# Shaping a minibinder against adenylate kinase isoenzyme 1

A lysine at the end of a glycine-rich loop is the signature residue of this site on adenylate kinase isoenzyme 1 from Parachela. In adenylate kinases, this lysine and its loop cradle the phosphates of ATP.

The target sequence, which may be one domain of the protein: MAFSETEDLKPKNVDLQPLRNMRQPVIFVVGGPGTGKATQCKKLAEEFNFHHLSMGQAIKDRFKKAQTPQANVLQALSDNGGIISLDEVMEILELEMLRLLGREAKPFIVHGFPRYIFQAIQYERDIGFPRTVILLDADSRVMRERLKERGNKGSRRADDKAAPIEERLNQHDSTIQEVIDYYEPHNKLYVVNANNSVDQVYKDMAQLVELWA

The starting binder, 71 residues with three helices and a short acidic tail: MLTKEEERQEFIELFKKVLKVYYPKSKWIQEYLEELEEKGKTIEEFTEEELEELGDMLLYQFDIYNGSDDD

Structure prediction before any mutation:
């Protein structure tokens, strides 16, 4: 049995049927920086026994494992105007979901995805719709204040600067509406007031999650 | 395989490619590079600390667009 090694490995040669056929719900949590997505998702996952999937962490893990000093990141940037290619984003998400599902078949709570409408559209094409999308909605002032507090510990120069925080807020504002508009007509979108305390935001999200469980 | 200087030079060439993407988008990066240019430096003349700072700024821009730091 002689197979030549292929010149490339394509991300889409992975079998996605387990994700398409799974009965466990997938919940997306979207919202601006500083709205508490990671904190709330972690707490919900622990209480309701969900897989917690951070797209931000999955991206970091992908490039850490590559052992290349950022070359894969830099290549992705050059191809798509500073955005990781759609193929790369989908591969990261889908492989991590398959890994977690293979460990245990339970629901997913995902944050950091989708960030752009084209990611939401591709997820529907590859897998389907999430059960629900929760939008953590907060005022810019609240998000800015929380970003400043989060950056005080372990932060390098970048997170402590007012200009980078404003750029992060502006990028969110310019992209989130298309994602909202994509999900709203499908009765998938639920808005939670993230100006409230962490405990109240948790209670509001938990009530939504419990209704669907 | 590569010497330290060869690795540094490859890093600089990668930074230049990434800067083509982010320089037009980020006044923060523009201002930083203008400050160093006023001191008479080209990127090949940056100290290790200045390259690390630029690298951090470029990674922060990456995170803004791709969400890799949303925890």
């Amino acid at each position: 049995m002689a197979f030549s090694e292929t010149e490339d490995l394509k991300p889409k040669n992975v079998d996605l049927q387990p994700l398409r056929n799974m009965r466990q719900p997938v919940i997306f949590v979207v919202g601006g920086p500083g709205t508490g997505k990671a904190t709330q998702c972690k707490k919900l996952a622990e209480e309701f026994n969900f897989h917690h999937l951070s797209m931000g962490q999955a991206i970091k893990d992908r490039f850490k494992k590559a052992q290349t000093p950022q070359a894969n990141v830099l290549q992705a940037l050059s191809d798509n105007g500073g955005i990781i290619s759609l193929d790369e984003v989908m591969e990261i998400l889908e492989l991590e979901m398959l890994r977690l599902l293979g460990r245990e078949a339970k629901p997913f709570i995902v944050h950091g995805f989708p960030r752009y409408i084209f990611q939401a559209i591709q997820y529907e094409r590859d897998i389907g719709f999430p059960r629900t999308v929760i939008l953590l909605d907060a005022d810019s002032r609240v998000m800015r204040e929380r970003l400043k507090e989060r950056g005080n510990k372990g932060s390098r120069r970048a997170d402590d600067k007012a200009a980078p925080i404003e750029e992060r807020l502006n990028q969110h504002d310019s992209t989130i509406q298309e994602v909202i508009d994509y999900y709203e007509p499908h009765n998938k979108l639920y808005v939670v007031n993230a100006n409230n305390s962490v405990d109240q935001v948790y209670k509001d999200m938990a009530q939504l999650v419990e209704l669907w469980a | 395989m590569l010497t330290k200087e060869e690795e540094r030079q490859e890093f600089i060439e990668l930074f230049k490619k990434v800067l083509k993407v982010y320089y037009p988008k980020s006044k923060w990066i523009q201002e930083y590079l203008e400050e160093l240019e006023e001191k008479g430096k080209t990127i090949e003349e940056f100290t290790e600390e200045e390259l690390e700072e630029l690298g951090d700024m470029l990674l922060y821009q990456f995170d803004i667009y791709n969400g890799s730091d949303d925890d």

Every structure and every effect on binding described here comes from computation rather than experiment. Each round makes one or more replacements in the running best, the strongest predicted binder so far, and compares the variant with it.

## Round 1: Asn66 to Glu

With Asn66 to Glu, the binder likely ranks below the running best. Asn66, late in the binder's third helix, hydrogen-bonds to the backbone of target Gly82 and Ile84 and rests against target Ile83 and Ile84. The glutamate variant cannot be placed reliably on the target, so its contacts are unknown. One reasonable inference is that a charge is poorly accommodated beside two isoleucines. Asn66 stays.

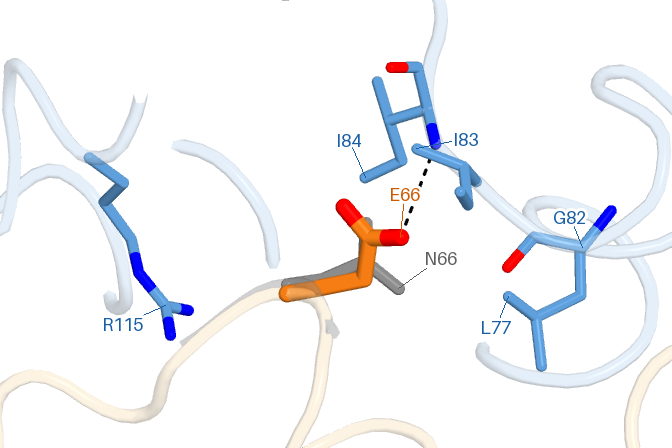
Binder Asn66 to Glu near target Gly82, Ile83 and Ile84, with the old side chain gray, the new one orange and target residues blue. Only one of the repeated predictions is pictured each time, with dashes for its possible hydrogen bonds; the text goes by what most predictions agree on, which may be fewer bonds.

## Round 2: Tyr65 to Asp

The sequence containing Tyr65 to Asp is predicted to bind the target more loosely. This third-helix tyrosine lies against target Ile83 and Gln171, while its backbone hydrogen-bonds to target Tyr116. No dependable binding arrangement emerges for the variant. Aspartate probably offers too little surface to stand in for the ring, and Tyr65 is retained.

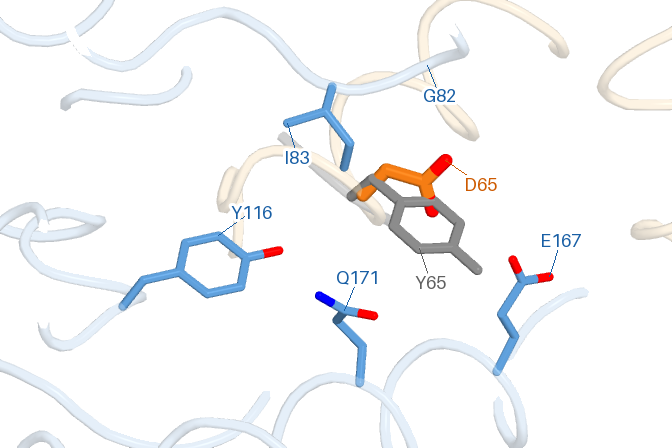
Binder Tyr65 to Asp, with target Ile83, Tyr116, Glu167 and Gln171.

## Round 3: Leu14 to Ile

According to the structural model, Leu14 to Ile leaves binding essentially unaffected. From the binder's first helix, Leu14 touches target Ala71 and Leu74. Isoleucine, which branches closer to the backbone, keeps no consistent contact, and binder Tyr60 also loses its hydrogen bond to target Arg168. These interactions appear to contribute little here. The replacement is not adopted.

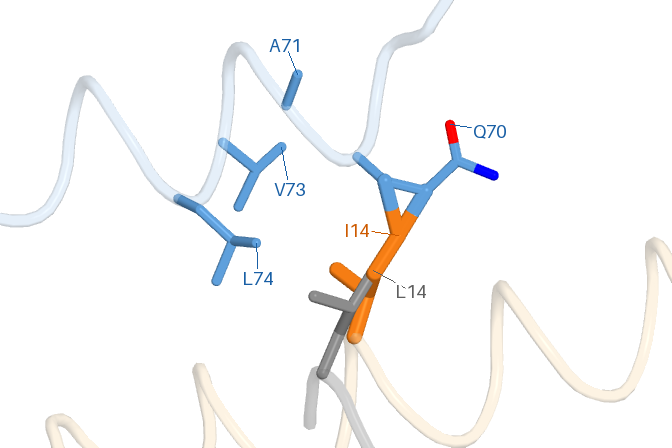
Binder Leu14 to Ile, with target Gln70, Ala71, Val73 and Leu74.

## Round 4: Gly67 to Ala

The Gly67 to Ala variant's predicted affinity is higher than that of the running best. Gly67, at the end of the binder's third helix, only grazes target Gly56 and Arg115, whereas alanine settles against target Ile59 and Lys60. The backbones of binder Lys27 and Trp28 gain hydrogen bonds to target Glu167, and that of binder Ser68 gains one to target Arg115. The bond from binder Tyr60 to target Arg168 is lost.

The added methyl group plausibly fills a small gap, and alanine also favors a helix more than glycine does. Ala67 is carried forward.

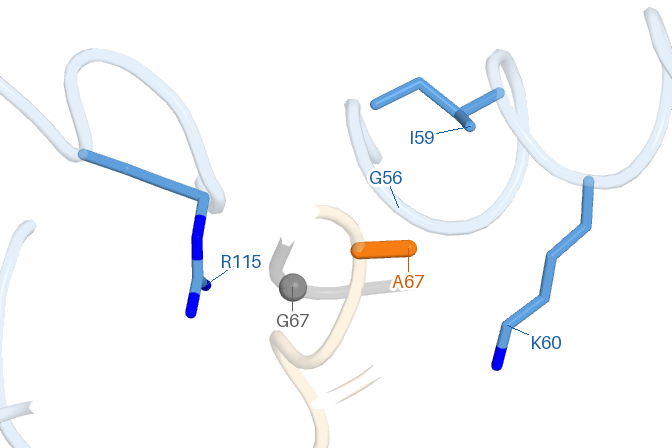
Binder Gly67 to Ala, with target Gly56, Ile59, Lys60 and Arg115.

## Round 5: Asn66 to Lys

For predicted binding, Asn66 to Lys is very harmful. The binder gives up the amide that bonds to the backbone of target Gly82 and Ile84, and the model finds no trustworthy placement for it. Both charges have now fared poorly here, suggesting that the trouble is partly burying a charge of either sign beside target Ile83 and Ile84. The running best stands.

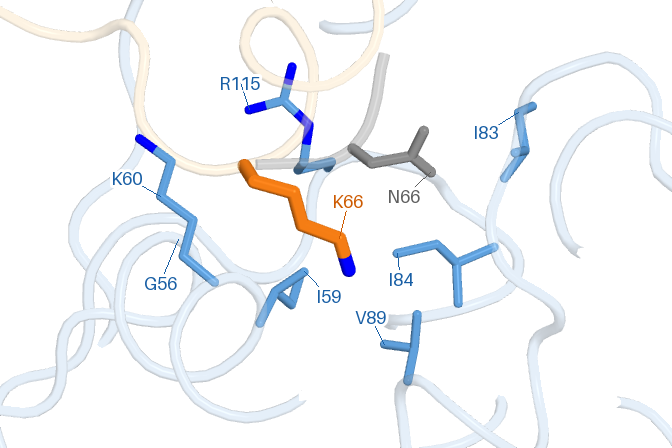
Binder Asn66 to Lys, laid onto the earlier design's pose, with target Ile59, Ile83, Ile84 and Arg115.

## Round 6: Leu36 to Gln

With Leu36 to Gln, the binder is expected to rank alongside the running best. Neither side chain at this second-helix position engages the target consistently, which probably explains why trading a hydrophobic group for a polar one matters so little. Binder Phe11 picks up a contact with target Ala71, without evident benefit. Leu36 remains.

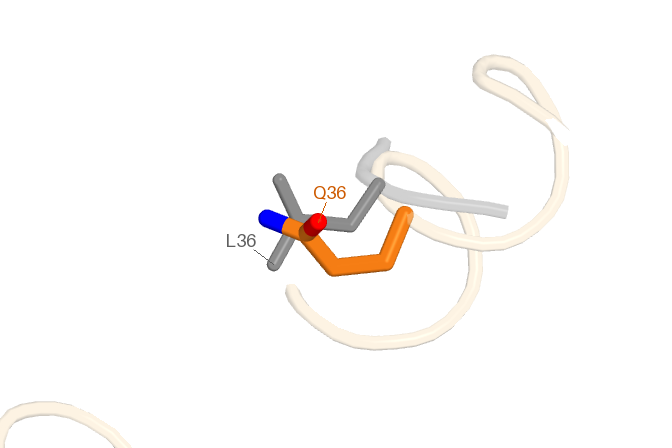
Binder Leu36 to Gln, with no target residue close enough to be drawn.

## Round 7: Asp70 to Tyr

The sequence containing Asp70 to Tyr binds more loosely in the model. In the binder's tail, Asp70 forms salt bridges with target Arg150 and Arg168. Tyrosine preserves the hydrogen bond from the binder backbone to target Lys37 and leans on Arg168, but both bridges disappear. Binder Asp71 also loses its packing against target Thr39.

A new salt bridge between binder Asp63 and target Lys60 apparently cannot compensate. A negative charge seems to suit these arginines better than a neutral ring, and Asp70 stays.

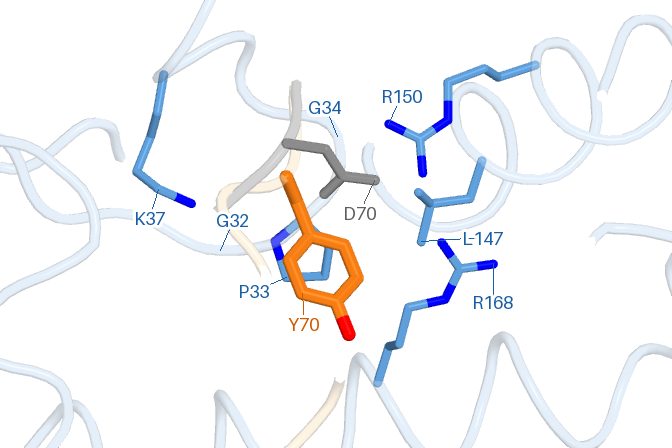
Binder Asp70 to Tyr, with target Lys37, Arg150 and Arg168.

## Round 8: Tyr22 to Thr

According to the structural model, Tyr22 to Thr leaves binding about where it is. This first-helix tyrosine touches target Leu77 and Gly82 and hydrogen-bonds to the glycine's backbone. The shorter threonine holds no lasting contact.

Elsewhere, binder Val18 gains contacts with target Leu77 and Ser78, and binder Lys25 bonds to the backbone of target Gly81. Binder Ile64 and Asp69 lose hydrogen bonds to target Arg115 and Met55, respectively. Gains and losses may cancel, and Tyr22 is kept.

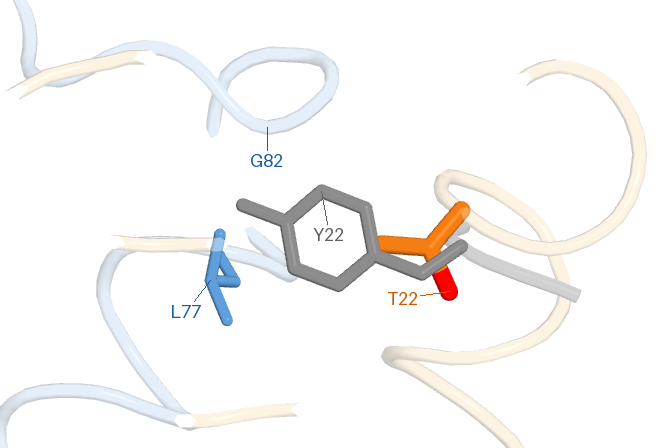
Binder Tyr22 to Thr, with target Leu77 and Gly82.

## Round 9: Asn66 to Phe

The Asn66 to Phe variant's computed affinity is far lower than that of the running best. Phenylalanine might seem a natural partner for target Ile83 and Ile84, but it has no polar group to offer the loop backbone that asparagine bonds to. Hydrophobic surface alone appears insufficient, although the variant's placement is too uncertain to confirm this. Asn66 is retained.

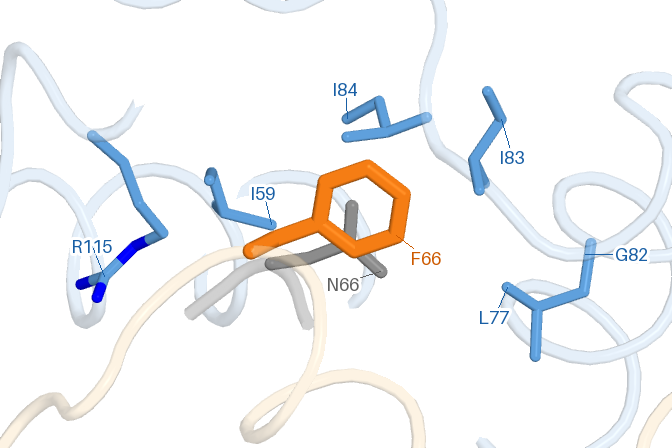
Binder Asn66 to Phe, with target Leu77, Gly82, Ile83 and Ile84.

## Round 10: Leu14 to Ile, Asn66 to Leu and Asp71 to Arg

Together, Leu14 to Ile, Asn66 to Leu and Asp71 to Arg are very harmful to modelled binding. Beforehand, binder Leu14 touches target Ala71, Leu74 and Gln75, and binder Asn66 holds its usual loop contacts. The binder's last residue, Asp71, nests in the glycine-rich loop, hydrogen-bonding with target Gly34, Thr35, Gly36, Ala38 and Thr39.

The variant has no reliable bound structure. Arginine could be a poor match for a pocket suited to negative charge, and leucine lacks asparagine's polar group, but the blame cannot be assigned to one replacement. The set is discarded.

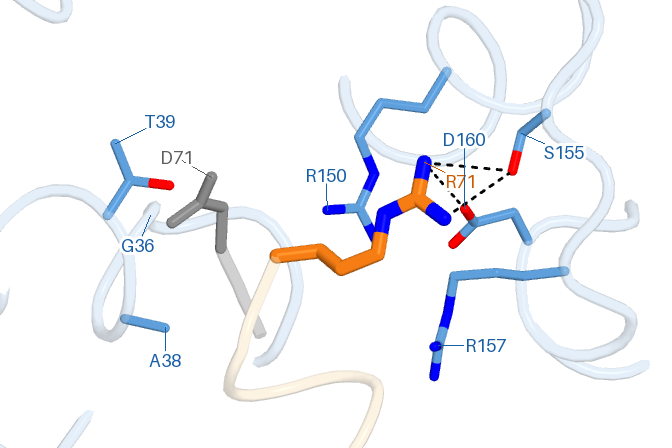
Binder Asp71 to Arg, with target Gly36, Ala38, Thr39 and Arg150.

## Round 11: Gln61 to Leu

With Gln61 to Leu, the binder is predicted to rank above the running best. In the binder's third helix, Gln61 hydrogen-bonds to target Glu167. Leucine packs against that glutamate instead, joined by binder Trp28. Binder Phe11 gains contact with target Ala71, and binder Lys25 bonds to the backbone of target Gly81. Backbone bonds from binder Lys27 to target Glu167 and from binder Ile64 to target Arg115 are lost.

An exposed hydrogen bond competes with water, so covering the glutamate's carbon stem may be worth more. Leu61 is carried forward.

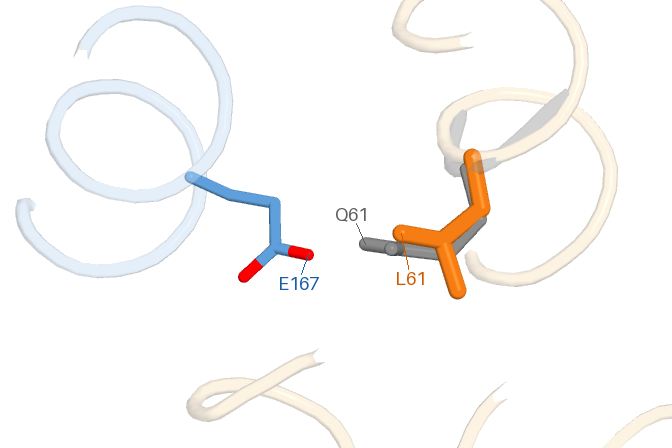
Binder Gln61 to Leu, with target Glu167.

## Round 12: Leu14 to Ile, Val18 to Leu and Asn66 to Tyr

The sequence containing Leu14 to Ile, Val18 to Leu and Asn66 to Tyr is predicted to bind more tightly. Binder position 14 trades target Ala71 for Ser78, keeping Leu74 and Gln75. Position 18, one helical turn along, trades target Leu74 for Ser78, keeping Leu77. Binder Tyr66 still lies against target Ile83 and Ile84, but the hydrogen bonds at this position are gone.

Target Gln70 gains hydrogen bonds with binder Asp56 and the backbone of binder Glu52, and binder Lys27 regains its bond to target Glu167. Binder Val21 and Lys25 release target Gly81, and binder Leu58 leaves target Leu74.

Asparagine's bonds are therefore dispensable in this setting. Tyrosine's hydroxyl may distinguish it from phenylalanine, or the first-helix changes may help accommodate a ring. No replacement earns the credit alone, and all three are carried forward.

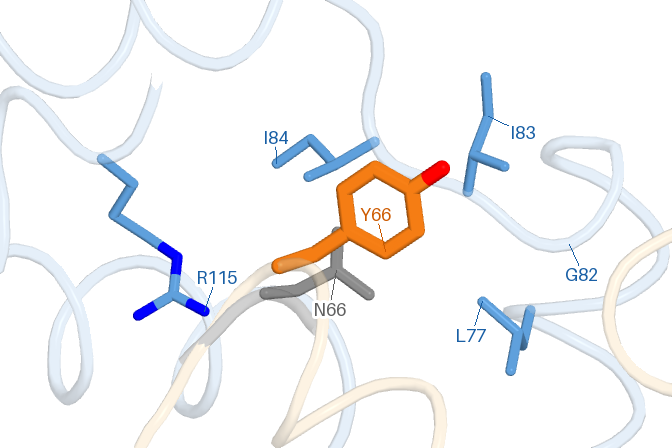
Binder Asn66 to Tyr, with target Gly82, Ile83, Ile84 and Arg115.

## Round 13: Asp69 to Gln

According to the structural model, Asp69 to Gln greatly decreases binding. This tail aspartate merely brushes target Lys60, and glutamine finds no regular partner. Binder Glu52 loses its bond to target Gln70, and binder Phe62 loses contact with target Ile83. The local contacts do not explain so large a drop, though longer-range attraction to the target's basic residues may contribute. Asp69 stays.

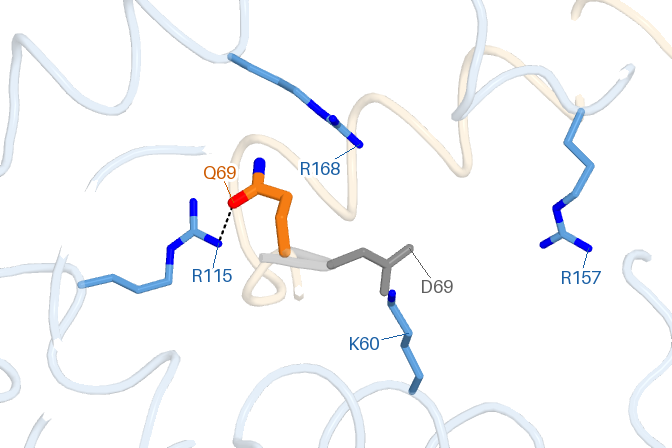
Binder Asp69 to Gln, with target Lys60, Arg115, Arg157 and Arg168.

## Round 14: Phe11 to Gly

The Phe11 to Gly variant's expected affinity is lower than that of the running best. Phe11, in the binder's first helix, covers target Ala71, which glycine has no side chain to reach. Binder Ile14 also loses target Ser78, and binder Glu52 loses its bond to target Gln70. Less packing and a more flexible helix are both plausible causes. Phe11 remains.

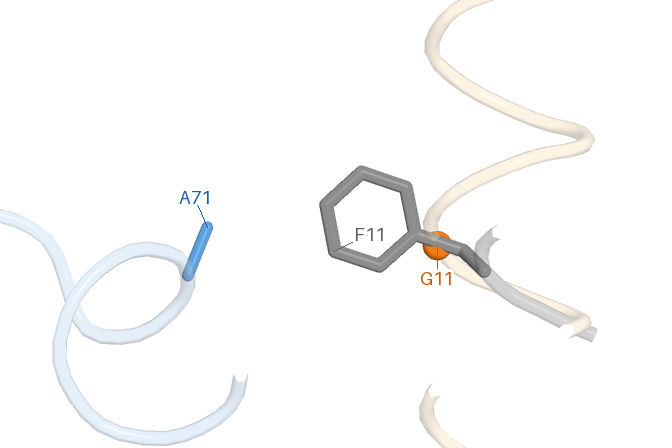
Binder Phe11 to Gly, with target Ala71.

## Round 15: Tyr60 to Asp

For predicted binding, Tyr60 to Asp is of little consequence. In the running best, this third-helix tyrosine has no persistent target contact. Aspartate forms a salt bridge with target Lys161, while binder Trp28 loses its backbone bond to target Glu167. Surface salt bridges often barely repay the cost of displacing water, which may be the case here. Tyr60 is kept.

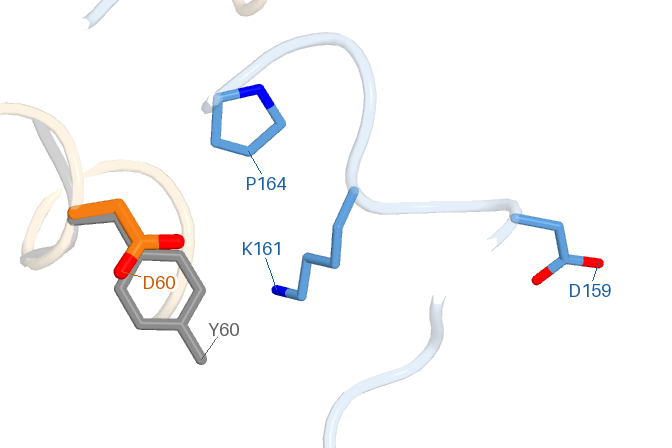
Binder Tyr60 to Asp, with target Asp159, Lys161 and Pro164.

## Round 16: Phe15 to Gln

With Phe15 to Gln, the binder likely ranks above the running best. The first-helix phenylalanine rests on target Leu74, which glutamine only skims. Binder Glu53 gains a salt bridge with target Arg157, while binder Ile14 loses target Ser78. The contacts at position 15 do not account for the improvement, which may reflect a small shift in how the binder sits. Gln15 is carried forward.

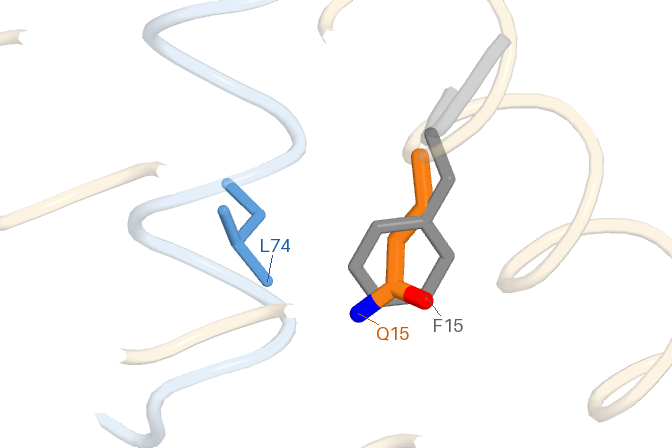
Binder Phe15 to Gln, with target Leu74.

## Round 17: Tyr65 to Gln

The sequence containing Tyr65 to Gln is predicted to bind far more loosely. The ring's packing against target Gln171 disappears, and the backbone hydrogen bond moves from target Tyr116 to Arg115. Binder Phe62 and Ile64 lose target Ile83 and Gln171, respectively, although binder Glu53 adds packing against target Arg157. Taken with the aspartate result, this suggests that the ring helps seat the end of the third helix. Tyr65 stays.

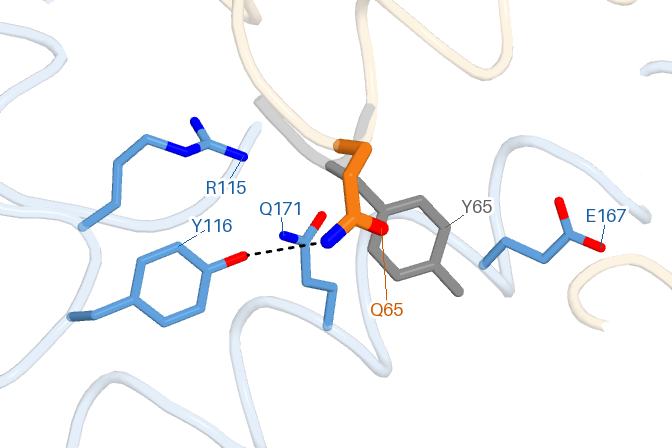
Binder Tyr65 to Gln, with target Arg115, Tyr116, Glu167 and Gln171.

## What this target wants from a binder

The overall best design comes from round 16: MLTKEEERQEFIEIQKKLLKVYYPKSKWIQEYLEELEEKGKTIEEFTEEELEELGDMLLYLFDIYYASDDD

It carries Leu14 to Ile, Phe15 to Gln, Val18 to Leu, Gln61 to Leu, Asn66 to Tyr and Gly67 to Ala. Its predicted binding is far better than the starting design's, and its interface is modelled with confidence.

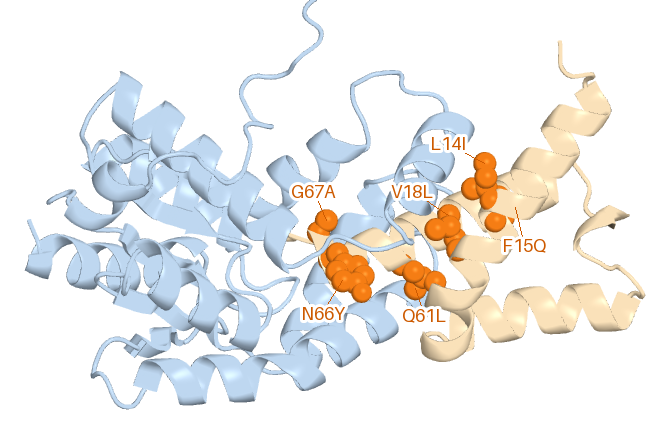
The whole final complex, with the target pale blue, the binder pale orange and side chains that differ from the start as orange spheres.

The predictions favor close packing along the end of the binder's third helix. Phe62, never varied, occupies a hydrophobic patch formed by target Ile59, Phe63, Leu77, Ile83 and Ile84. Around it, the preferred binder side chains are leucine at 61, the tyrosine ring at 65 and alanine rather than glycine at 67. Position 66 does best with an uncharged side chain bearing a polar group: asparagine, or tyrosine in the company of binder Ile14 and Leu18.

On the binder's first helix, the predictions favor hydrophobic residues at 11, 14 and 18, facing the target helix from Ala71 to Ser78, with glutamine preferred to phenylalanine at 15. In the tail they favor aspartate at 69 and 70. Binder Asp71 fits the glycine-rich loop, though it is never tested alone. The replacements at binder positions 22, 36 and 60 make little difference.

The changes to avoid, by these predictions, are removing the tail's negative charges, stripping the rings from binder positions 11 or 65, and introducing a charge or phenylalanine as a lone replacement at 66.